# Reworking an antibody against a KTSC domain-containing protein

The target is a KTSC domain-containing protein from Comamonadaceae, and the binder is an antibody Fv with a heavy chain (HC) and a light chain (LC), each numbered sequentially.

Target sequence: MQTKTFTSGRIRRADFDAGNGFLQLQWDNGQRKAYTAVPAEVFRRLCAAPNPTTFWEDRIAEEYAHARPVDLAGTAPAPSAKPSLADLFKAADEP

Starting design: VH: EVQLQQSGPELVKPGASVKISCKASGYTFTKYRMNWVKQSHGKNLEWIGLINPSTGKTRYNQKFKGKATLTVDKSSRTAYMELLSLTSEDSAVYYCARFATAAHKKGVWGAGTTVTVSS VL: DIQMTQTTSSLSASLGDRVTISCRASQDIDSDLHWYQQKPDGTVNLLIFYASKLASGVPSRFSGSGSGTDYSLTISNLEQEDIATYFCQQRYSRPYTFGGGTKLEIK

Backbone model:
Amino acid sequence: MQTKTFTSGRIRRADFDAGNGFLQLQWDNGQRKAYTAVPAEVFRRLCAAPNPTTFWEDRIAEEYAHARPVDLAGTAPAPSAKPSLADLFKAADEP
Amino acid sequence: EVQLQQSGPELVKPGASVKISCKASGYTFTKYRMNWVKQSHGKNLEWIGLINPSTGKTRYNQKFKGKATLTVDKSSRTAYMELLSLTSEDSAVYYCARFATAAHKKGVWGAGTTVTVSS
Amino acid sequence: DIQMTQTTSSLSASLGDRVTISCRASQDIDSDLHWYQQKPDGTVNLLIFYASKLASGVPSRFSGSGSGTDYSLTISNLEQEDIATYFCQQRYSRPYTFGGGTKLEIK
Repeated sequence: MQTKTFTSGRIRRADFDAGNGFLQLQWDNGQRKAYTAVPAEVFRRLCAAPNPTTFWEDRIAEEYAHARPVDLAGTAPAPSAKPSLADLFKAADEP
Repeated sequence: EVQLQQSGPELVKPGASVKISCKASGYTFTKYRMNWVKQSHGKNLEWIGLINPSTGKTRYNQKFKGKATLTVDKSSRTAYMELLSLTSEDSAVYYCARFATAAHKKGVWGAGTTVTVSS
Repeated sequence: DIQMTQTTSSLSASLGDRVTISCRASQDIDSDLHWYQQKPDGTVNLLIFYASKLASGVPSRFSGSGSGTDYSLTISNLEQEDIATYFCQQRYSRPYTFGGGTKLEIK
């Protein structure tokens, strides 16, 4: 799982799994969105984009199927309780 | 069936404004951005801009900033474009369109709205 | 802005022919290239998206190819209904831009 942090704009973090094309994005307000089957080239271009939020709007947001966001290191909002397997298979909510 | 139904033709005087509509049906209106395209002289296509119906956020081609204003009404599933300070250069056919994506194979255009600016 | 060039503004061909329409981008657009058909009545239909993918409901006699800056649309076994103007569009970078169009006539 590769991680990129961004210092400007509204998207603050991207996590990418090259093995299955899973891409998770986190916004400045804590919202998370995840996508599946994202090509590695698209992730690389996101990381290099002058404005990652604009790149996401144009090349990612409508292009790939949604996936369920997962809890990642350093982002846990809930204390102690880990999600069950059933919780991990729930459909992701839209913002 | 996905459809975009545009308002009828407009004949307007120079200096006036016009607001044309694009009513969406057959899909979740707020899920996809709505694009607007100008066709001059039955040939040249120019992208005007887009609006995200869920947030109201717009992105404009720089050539059309100050000329076009894009809005939506979620409750009626209708997108609008207002053209300001009309001149003969604004005489054209205007389309709304939902573009295809990798997740969907279907791009849909409205039938177009003819705007004629004459004195 | 990315300029899209269709050097052939009109073509004339016979029923059953194969034609190829070219589109060139002023820079690499990573196959973010889409082909539209505009019928004489103004109706616009998507034919090909992402350079080579066939849109829903489009006959397989339409195909697209190319990469980088050079793209083409091929129409095999021309039919009367193929009388139209064909436009390429890039959506790699805003503003999204179109080619000047290629008008196809059948003699």

Nothing here was made or tested in a lab: every structure and every effect on binding is a computed prediction.

## 1. LC R91->E

The starting design is the first current lead. In it, LC R91 sits in CDR-L3 and makes only slight contact with target R59. The mutation swaps its positive charge for a negative one.

Scored as a prediction, the R91->E variant is strongly detrimental, and the lead stands. E91 has no reliably modelled position, so the contacts don't explain the result. An acid might even have been expected to suit target R59.

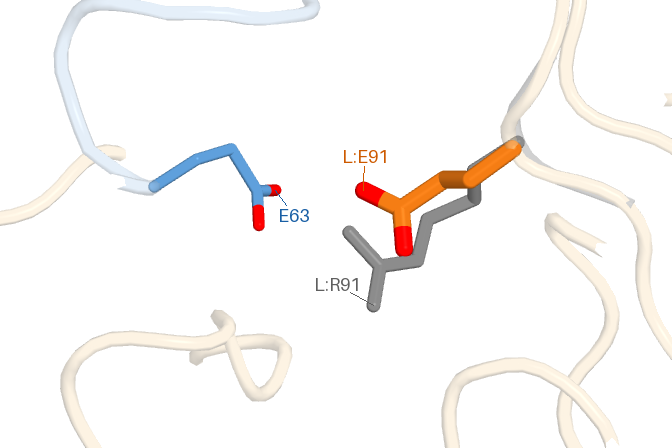
LC R91->E beside target E63, with the old side chain in gray, the new one in orange and the target in blue. Only one of the repeated predictions is pictured each time, with dashes for its possible hydrogen bonds; the text counts only contacts that most of the models share.

## 2. HC S54->K

HC S54, in CDR-H2, has no lasting contact with the target. Lysine is longer and positively charged.

Predicted against the current lead, the variant comes out equivalent, so serine stays. K54 just reaches target P95, while HC Y32 now rests against target E62. P95 offers no charge for the lysine to pair with, which may be why little changes.

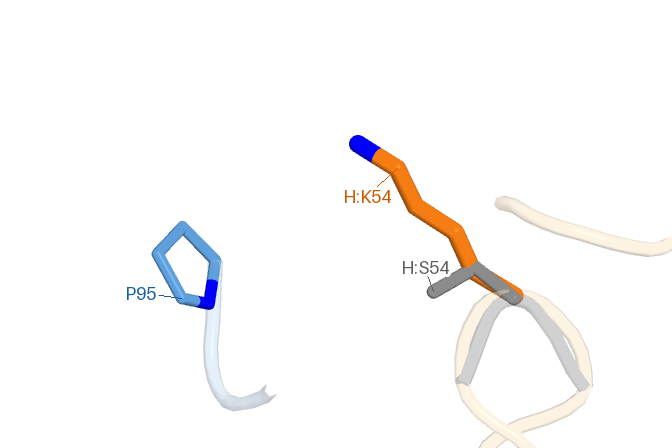
HC S54->K and target P95.

## 3. HC R33->G / HC K57->R / LC Y50->F

HC R33 (CDR-H1) forms salt bridges with target D58 and E62, and its side chain hydrogen-bonds to the backbone of E57. HC K57 (CDR-H2) pairs with target E57, and LC Y50 (CDR-L2) hydrogen-bonds to E63. The variant removes the first side chain, keeps the charge of the second and strips the hydroxyl from the third.

Its predicted target affinity is lower than the current lead's, and none of the three is adopted. No replacement is placed with confidence. Losing the arginine's charge beside acidic residues is a plausible cause, but the three mutations can't be separated.

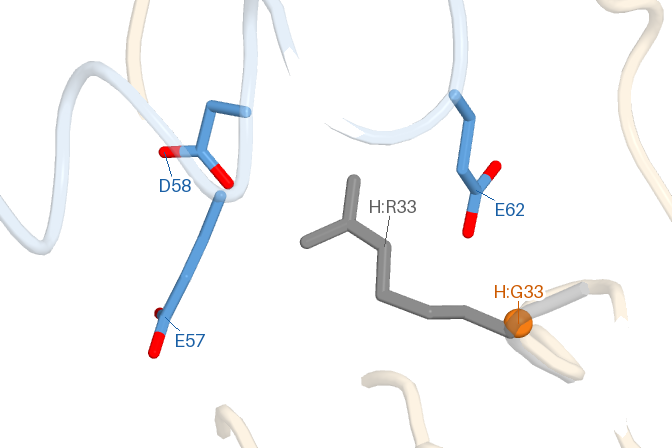
HC R33->G with target E57, D58 and E62.

## 4. HC K57->I / LC D30->N / LC R94->E

HC K57 pairs with target E57. LC D30 (CDR-L1) forms a salt bridge with target R45 but also lies near E41, a like charge. LC R94 (CDR-L3) forms a salt bridge with target D58. The mutations neutralize the first two and reverse the third.

The variant shows much poorer predicted binding, so the lead is unchanged. The new side chains have no dependable positions. Putting a glutamate where an arginine had paired with D58 would be expected to cause repulsion, though the blame may be shared.

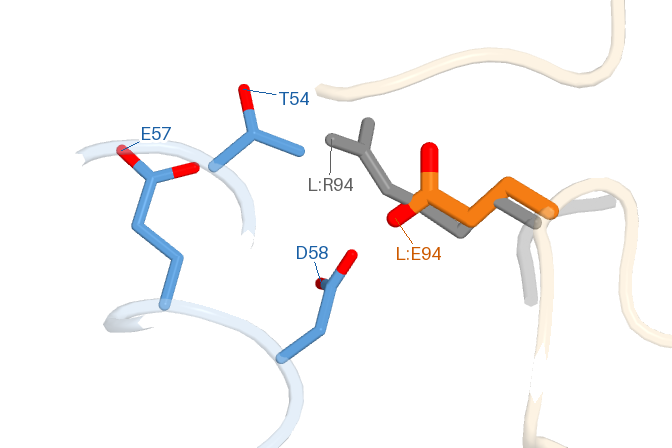
LC R94->E with target T54, E57 and D58.

## 5. HC A102->M

HC A102, in CDR-H3, hydrogen-bonds to target E63 through its own backbone. Methionine is much bulkier but still uncharged.

Modelling suggests that, upon A102->M, the binder retains its affinity for the target, and alanine stays in the lead. The backbone hydrogen bond to E63 survives, although the pose shifts. Since that bond doesn't depend on the side chain, its survival may explain the small effect.

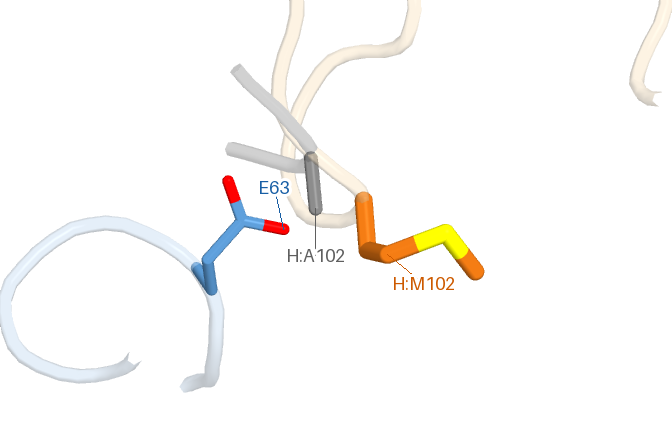
HC A102->M beside target E63.

## 6. LC D32->G / LC S93->D / LC Y96->D

LC D32 (CDR-L1) forms a salt bridge with target R59. In CDR-L3, S93 has no steady contact and Y96 hydrogen-bonds to target D58. The variant removes one acid and introduces two.

Scored as a prediction, it is strongly beneficial. All three mutations are carried forward into a new current lead.

The pose shifts. D93 lies close to target R45, while G32 and D96 have no steady contact. HC R59 trades its salt bridge with target E57 for one with D58, HC A102 gains contacts with E63 and Y64, and HC R33 loses its salt bridges. Acids near the basic R45 and R59 may help, but the gain belongs to the trio.

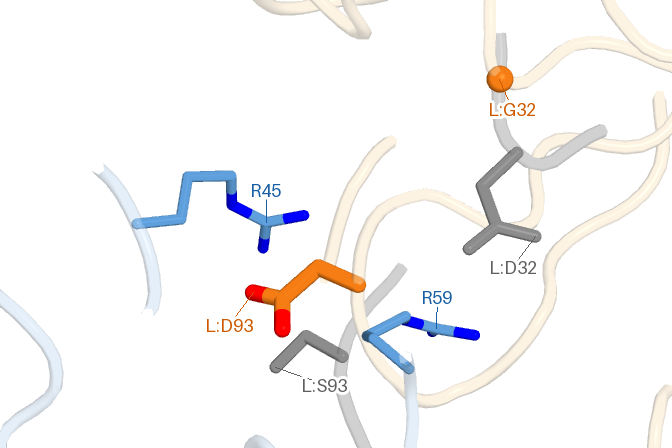
LC D32->G and S93->D near target R45 and R59.

## 7. LC Y92->M

LC Y92, in CDR-L3, lies against target R45 and hydrogen-bonds to it through both side chain and backbone. Its backbone also bonds to target R59. Methionine has no hydroxyl and no aromatic ring.

Against the current lead, the variant is predicted to be worse, so tyrosine stays. M92 still rests on R45 and keeps the backbone bond to R59, but both hydrogen bonds to R45 are gone and the pose shifts. The missing hydroxyl is a likely contributor.

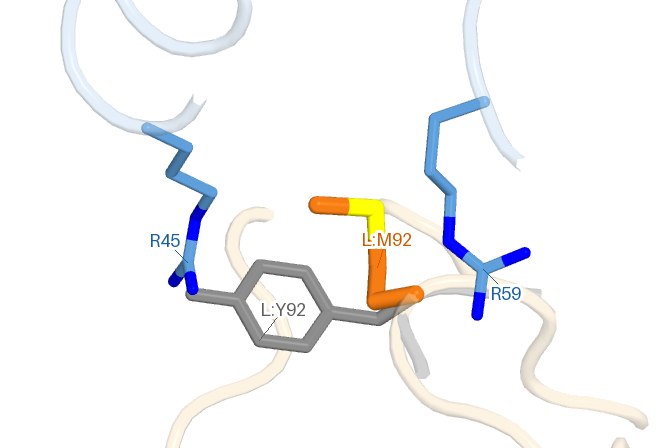
LC Y92->M with target R45 and R59.

## 8. HC Y32->H

HC Y32, in CDR-H1, has only a glancing contact with target E62. Histidine is smaller and can carry a positive charge.

The variant's predicted target affinity is higher than the current lead's. Y32->H is carried forward, joining the three light-chain mutations. H32 still only grazes E62, so the listed contacts don't account for the gain. A partial positive charge near that glutamate is one possible reason.

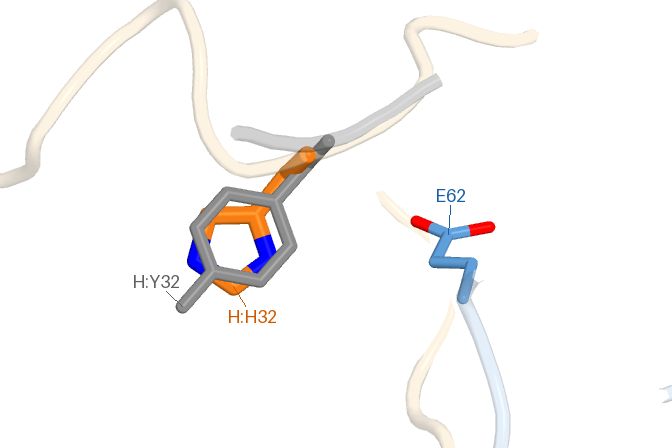
HC Y32->H near target E62.

## 9. HC R33->S / HC A102->W / LC Y50->F

In this lead, HC R33 has a salt bridge and a backbone hydrogen bond to target E62. HC A102 bonds to E63 through its backbone and touches Y64. LC Y50 hydrogen-bonds to E63. The variant removes a charge, adds a large aromatic ring and removes a hydroxyl.

It shows poorer predicted binding, and the lead is kept. S33 hydrogen-bonds to E62 without a salt bridge, W102 keeps part of its backbone bonding, and F50 has only a faint contact with E63. HC T101 gains a bond to the backbone of E62. The lost charge and hydroxyl may both matter, but their shares are unknown.

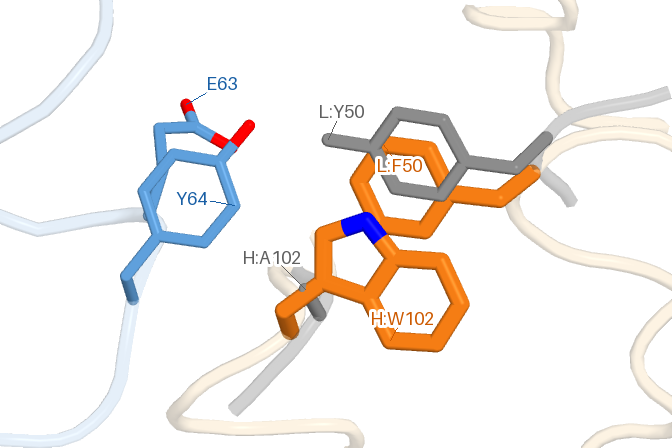
HC A102->W and LC Y50->F with target E63 and Y64.

## 10. LC D30->E / LC Y50->F / LC Y92->I

LC D30 lies against target E41 despite their like charges. LC Y50 hydrogen-bonds to E63, and LC Y92 bonds to R45. The mutations lengthen the acid and remove both tyrosine hydroxyls.

Modelling suggests that the binder loses much of its affinity for the target, so none is kept. E30 reaches P39 and A40, F50 moves onto Y64, and I92 rests on P39 and E41. Bonds from HC A102 and A103 to E63 disappear. Phenylalanine and isoleucine can't replace the tyrosines' side-chain hydrogen bonds, a likely part of the loss.

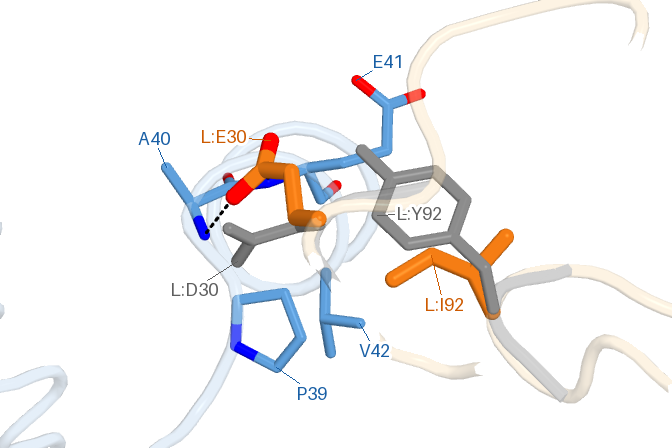
LC Y92->I and D30->E with target P39, A40, E41 and V42.

## 11. LC R91->E

This mutation returns in the new background, where the backbone of LC R91 hydrogen-bonds to target R59.

Scored as a prediction, the variant is again strongly detrimental, and arginine stays. E91 has no trustworthy position. Repulsion from acidic residues nearby, such as target E63, is possible, but the contacts don't settle it.

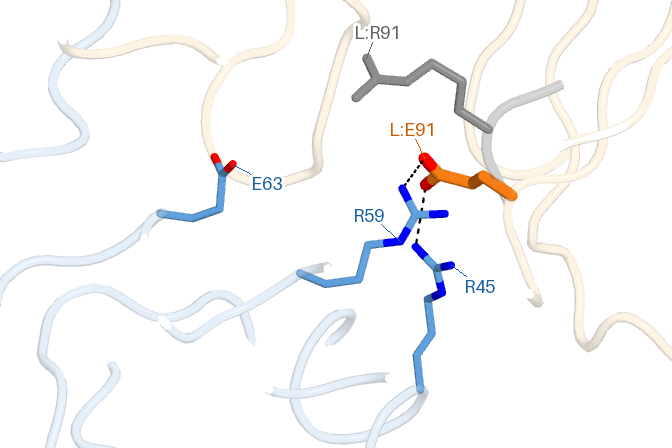
LC R91->E with target R45, R59 and E63.

## 12. HC S54->K

HC S54 still has no steady target contact in the current lead, and lysine is tried there again.

The predicted result is equivalent to the lead, which keeps its serine. K54 makes slight contact with target A92 and E94. Such a marginal contact probably adds little, even with an acid within reach.

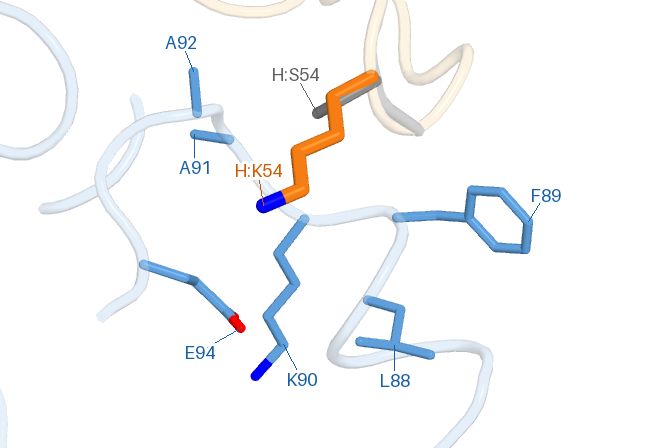
HC S54->K with target L88, F89, K90, A91, A92 and E94.

## 13. HC R33->Y / HC A103->R / LC Y92->M

HC R33 pairs with target E62. HC A103 (CDR-H3) bonds backbone to backbone with E63 and touches Y64 and A65. LC Y92 bonds to R45. The variant removes a charge, adds a bulky one and removes a hydroxyl.

Its predicted target affinity is much lower than the current lead's, so the lead stands. None of the new side chains is placed confidently. Losing the R33 charge beside E62 may contribute, but the mutations can't be told apart.

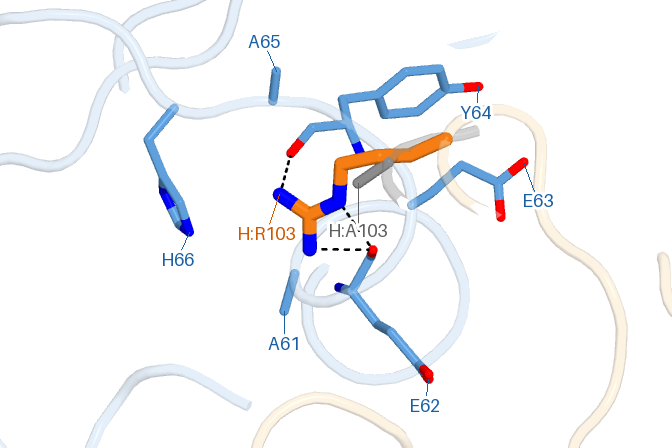
HC A103->R with target A61, E62, E63, Y64, A65 and H66.

## 14. HC H32->Y / HC A102->P / LC R91->K

HC H32 grazes target E62, HC A102 bonds to E63 through its backbone, and LC R91 does the same with R59. The variant restores the original tyrosine, adds a proline and exchanges one basic residue for another.

It shows poorer predicted binding, and the lead is unchanged. K91 gains a salt bridge with E63, yet P102 loses its backbone hydrogen bonds and HC K57 loses its salt bridge with target E57. Proline's limited capacity for backbone hydrogen bonding may be part of the reason.

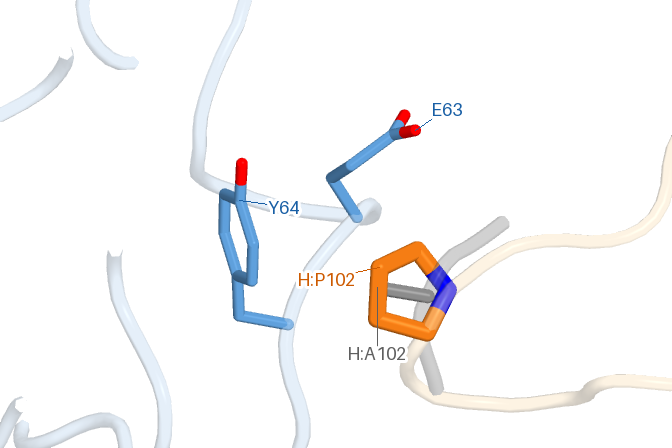
HC A102->P with target E63 and Y64.

## 15. HC T101->L

HC T101, in CDR-H3, rests against target E62 and E63. Leucine is larger and lacks the hydroxyl.

Modelling suggests that the binder loses much of its affinity for the target, so threonine stays. L101 touches the same two glutamates, and HC R33 even gains a bond to the backbone of E57, so the contacts don't explain the drop. A greasy side chain beside two acids may simply be a poor match.

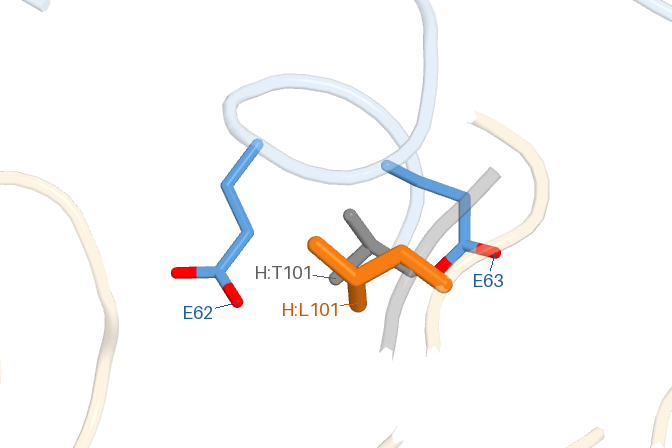
HC T101->L beside target E62 and E63.

## 16. HC T101->A / HC A103->T / LC R94->Y

HC T101 touches E62 and E63, and HC A103 bonds to E63 through its backbone. LC R94 has a salt bridge with target D58 and a side-chain bond to its backbone. The variant trims the first, enlarges the second and removes the third's charge.

Against the current lead, it is predicted to be far worse, and nothing is adopted. No new side chain has a reliable position. Losing the charge opposite D58 is a reasonable suspect, but not an isolated one.

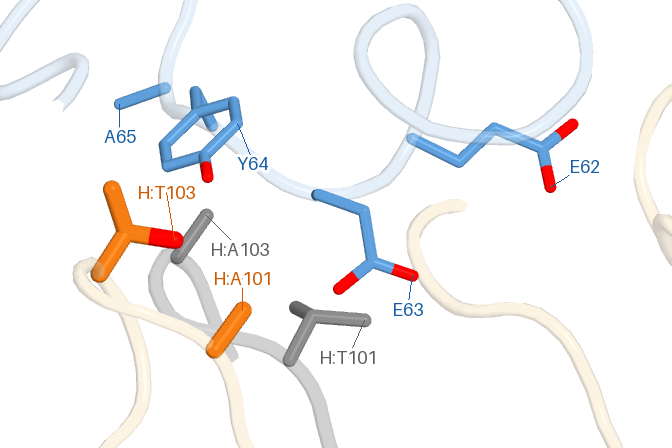
HC A103->T and T101->A with target E62, E63, Y64 and A65.

## 17. HC K106->Q / LC Y92->F / LC D93->S

HC K106 (CDR-H3) has no steady contact. LC Y92 hydrogen-bonds to target R45, and LC D93 now forms a salt bridge with it. The variant removes two charges and a hydroxyl.

Scored as a prediction, it is detrimental, and the lead stays as it was. F92 keeps its backbone bond and its contact with R45 but loses the side-chain bond. S93 has no steady contact, and LC D96 loses its salt bridge with R59. Weaker pairing with the two target arginines fits the result.

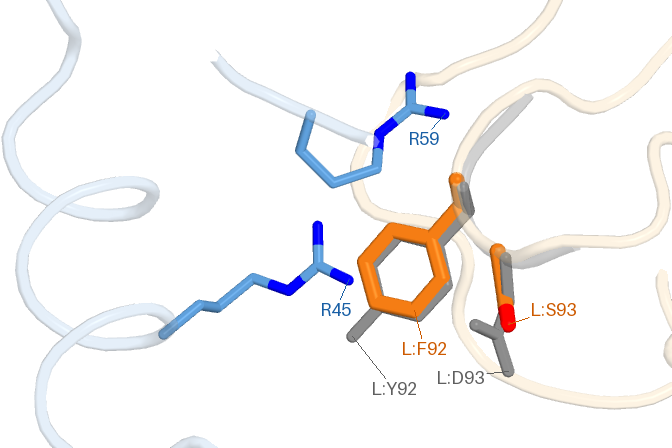
LC Y92->F and D93->S with target R45 and R59.

## The final design

The overall best is the starting antibody with LC D32->G / S93->D / Y96->D and HC Y32->H. Its predicted binding is far better than the start's, and its modelled interface is moderately confident.

Final design: VH: EVQLQQSGPELVKPGASVKISCKASGYTFTKHRMNWVKQSHGKNLEWIGLINPSTGKTRYNQKFKGKATLTVDKSSRTAYMELLSLTSEDSAVYYCARFATAAHKKGVWGAGTTVTVSS VL: DIQMTQTTSSLSASLGDRVTISCRASQDIDSGLHWYQQKPDGTVNLLIFYASKLASGVPSRFSGSGSGTDYSLTISNLEQEDIATYFCQQRYDRPDTFGGGTKLEIK

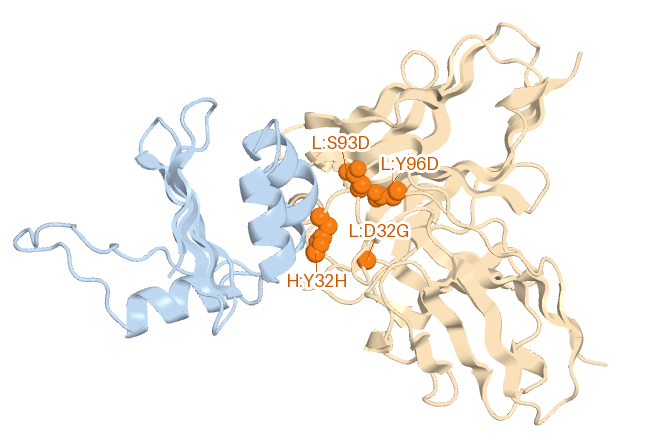
The whole final complex, with the target in pale blue, the binder in pale orange and the side chains that differ from the start as orange spheres.

## What this target wants from a binder

The predictions favor matching charge to a mixed surface. Target E57, D58, E62 and E63 call for basic side chains: HC R33, HC K57 and LC R94 meet them, and every variant that changed one of these was predicted to be worse, though always alongside other mutations. HC R59 also pairs with D58 but was never varied. At HC 32, histidine is favored over tyrosine.

Target R45 and R59 call for acids. LC D93 and D96 supply them in the final model, though their benefit was only seen together with D32->G. An acid isn't welcome everywhere on this loop, since R91->E was predicted to be far worse both times.

The tyrosines at LC 50 and 92 seem to need their hydroxyls. Y92->M lost predicted affinity on its own, while the phenylalanine swaps lost only in combination.

In CDR-H3, the predictions favor a small polar T101, with leucine strongly disfavored. A102 and A103 bond to E63 through their backbones. Methionine was tolerated at 102 in the starting design, but tryptophan and proline there, and threonine and arginine at 103, appeared only in losing combinations. HC 54 offers little either way.

The main things to avoid, then, are removing basic residues that face the acids, stripping the tyrosine hydroxyls and putting leucine at HC 101.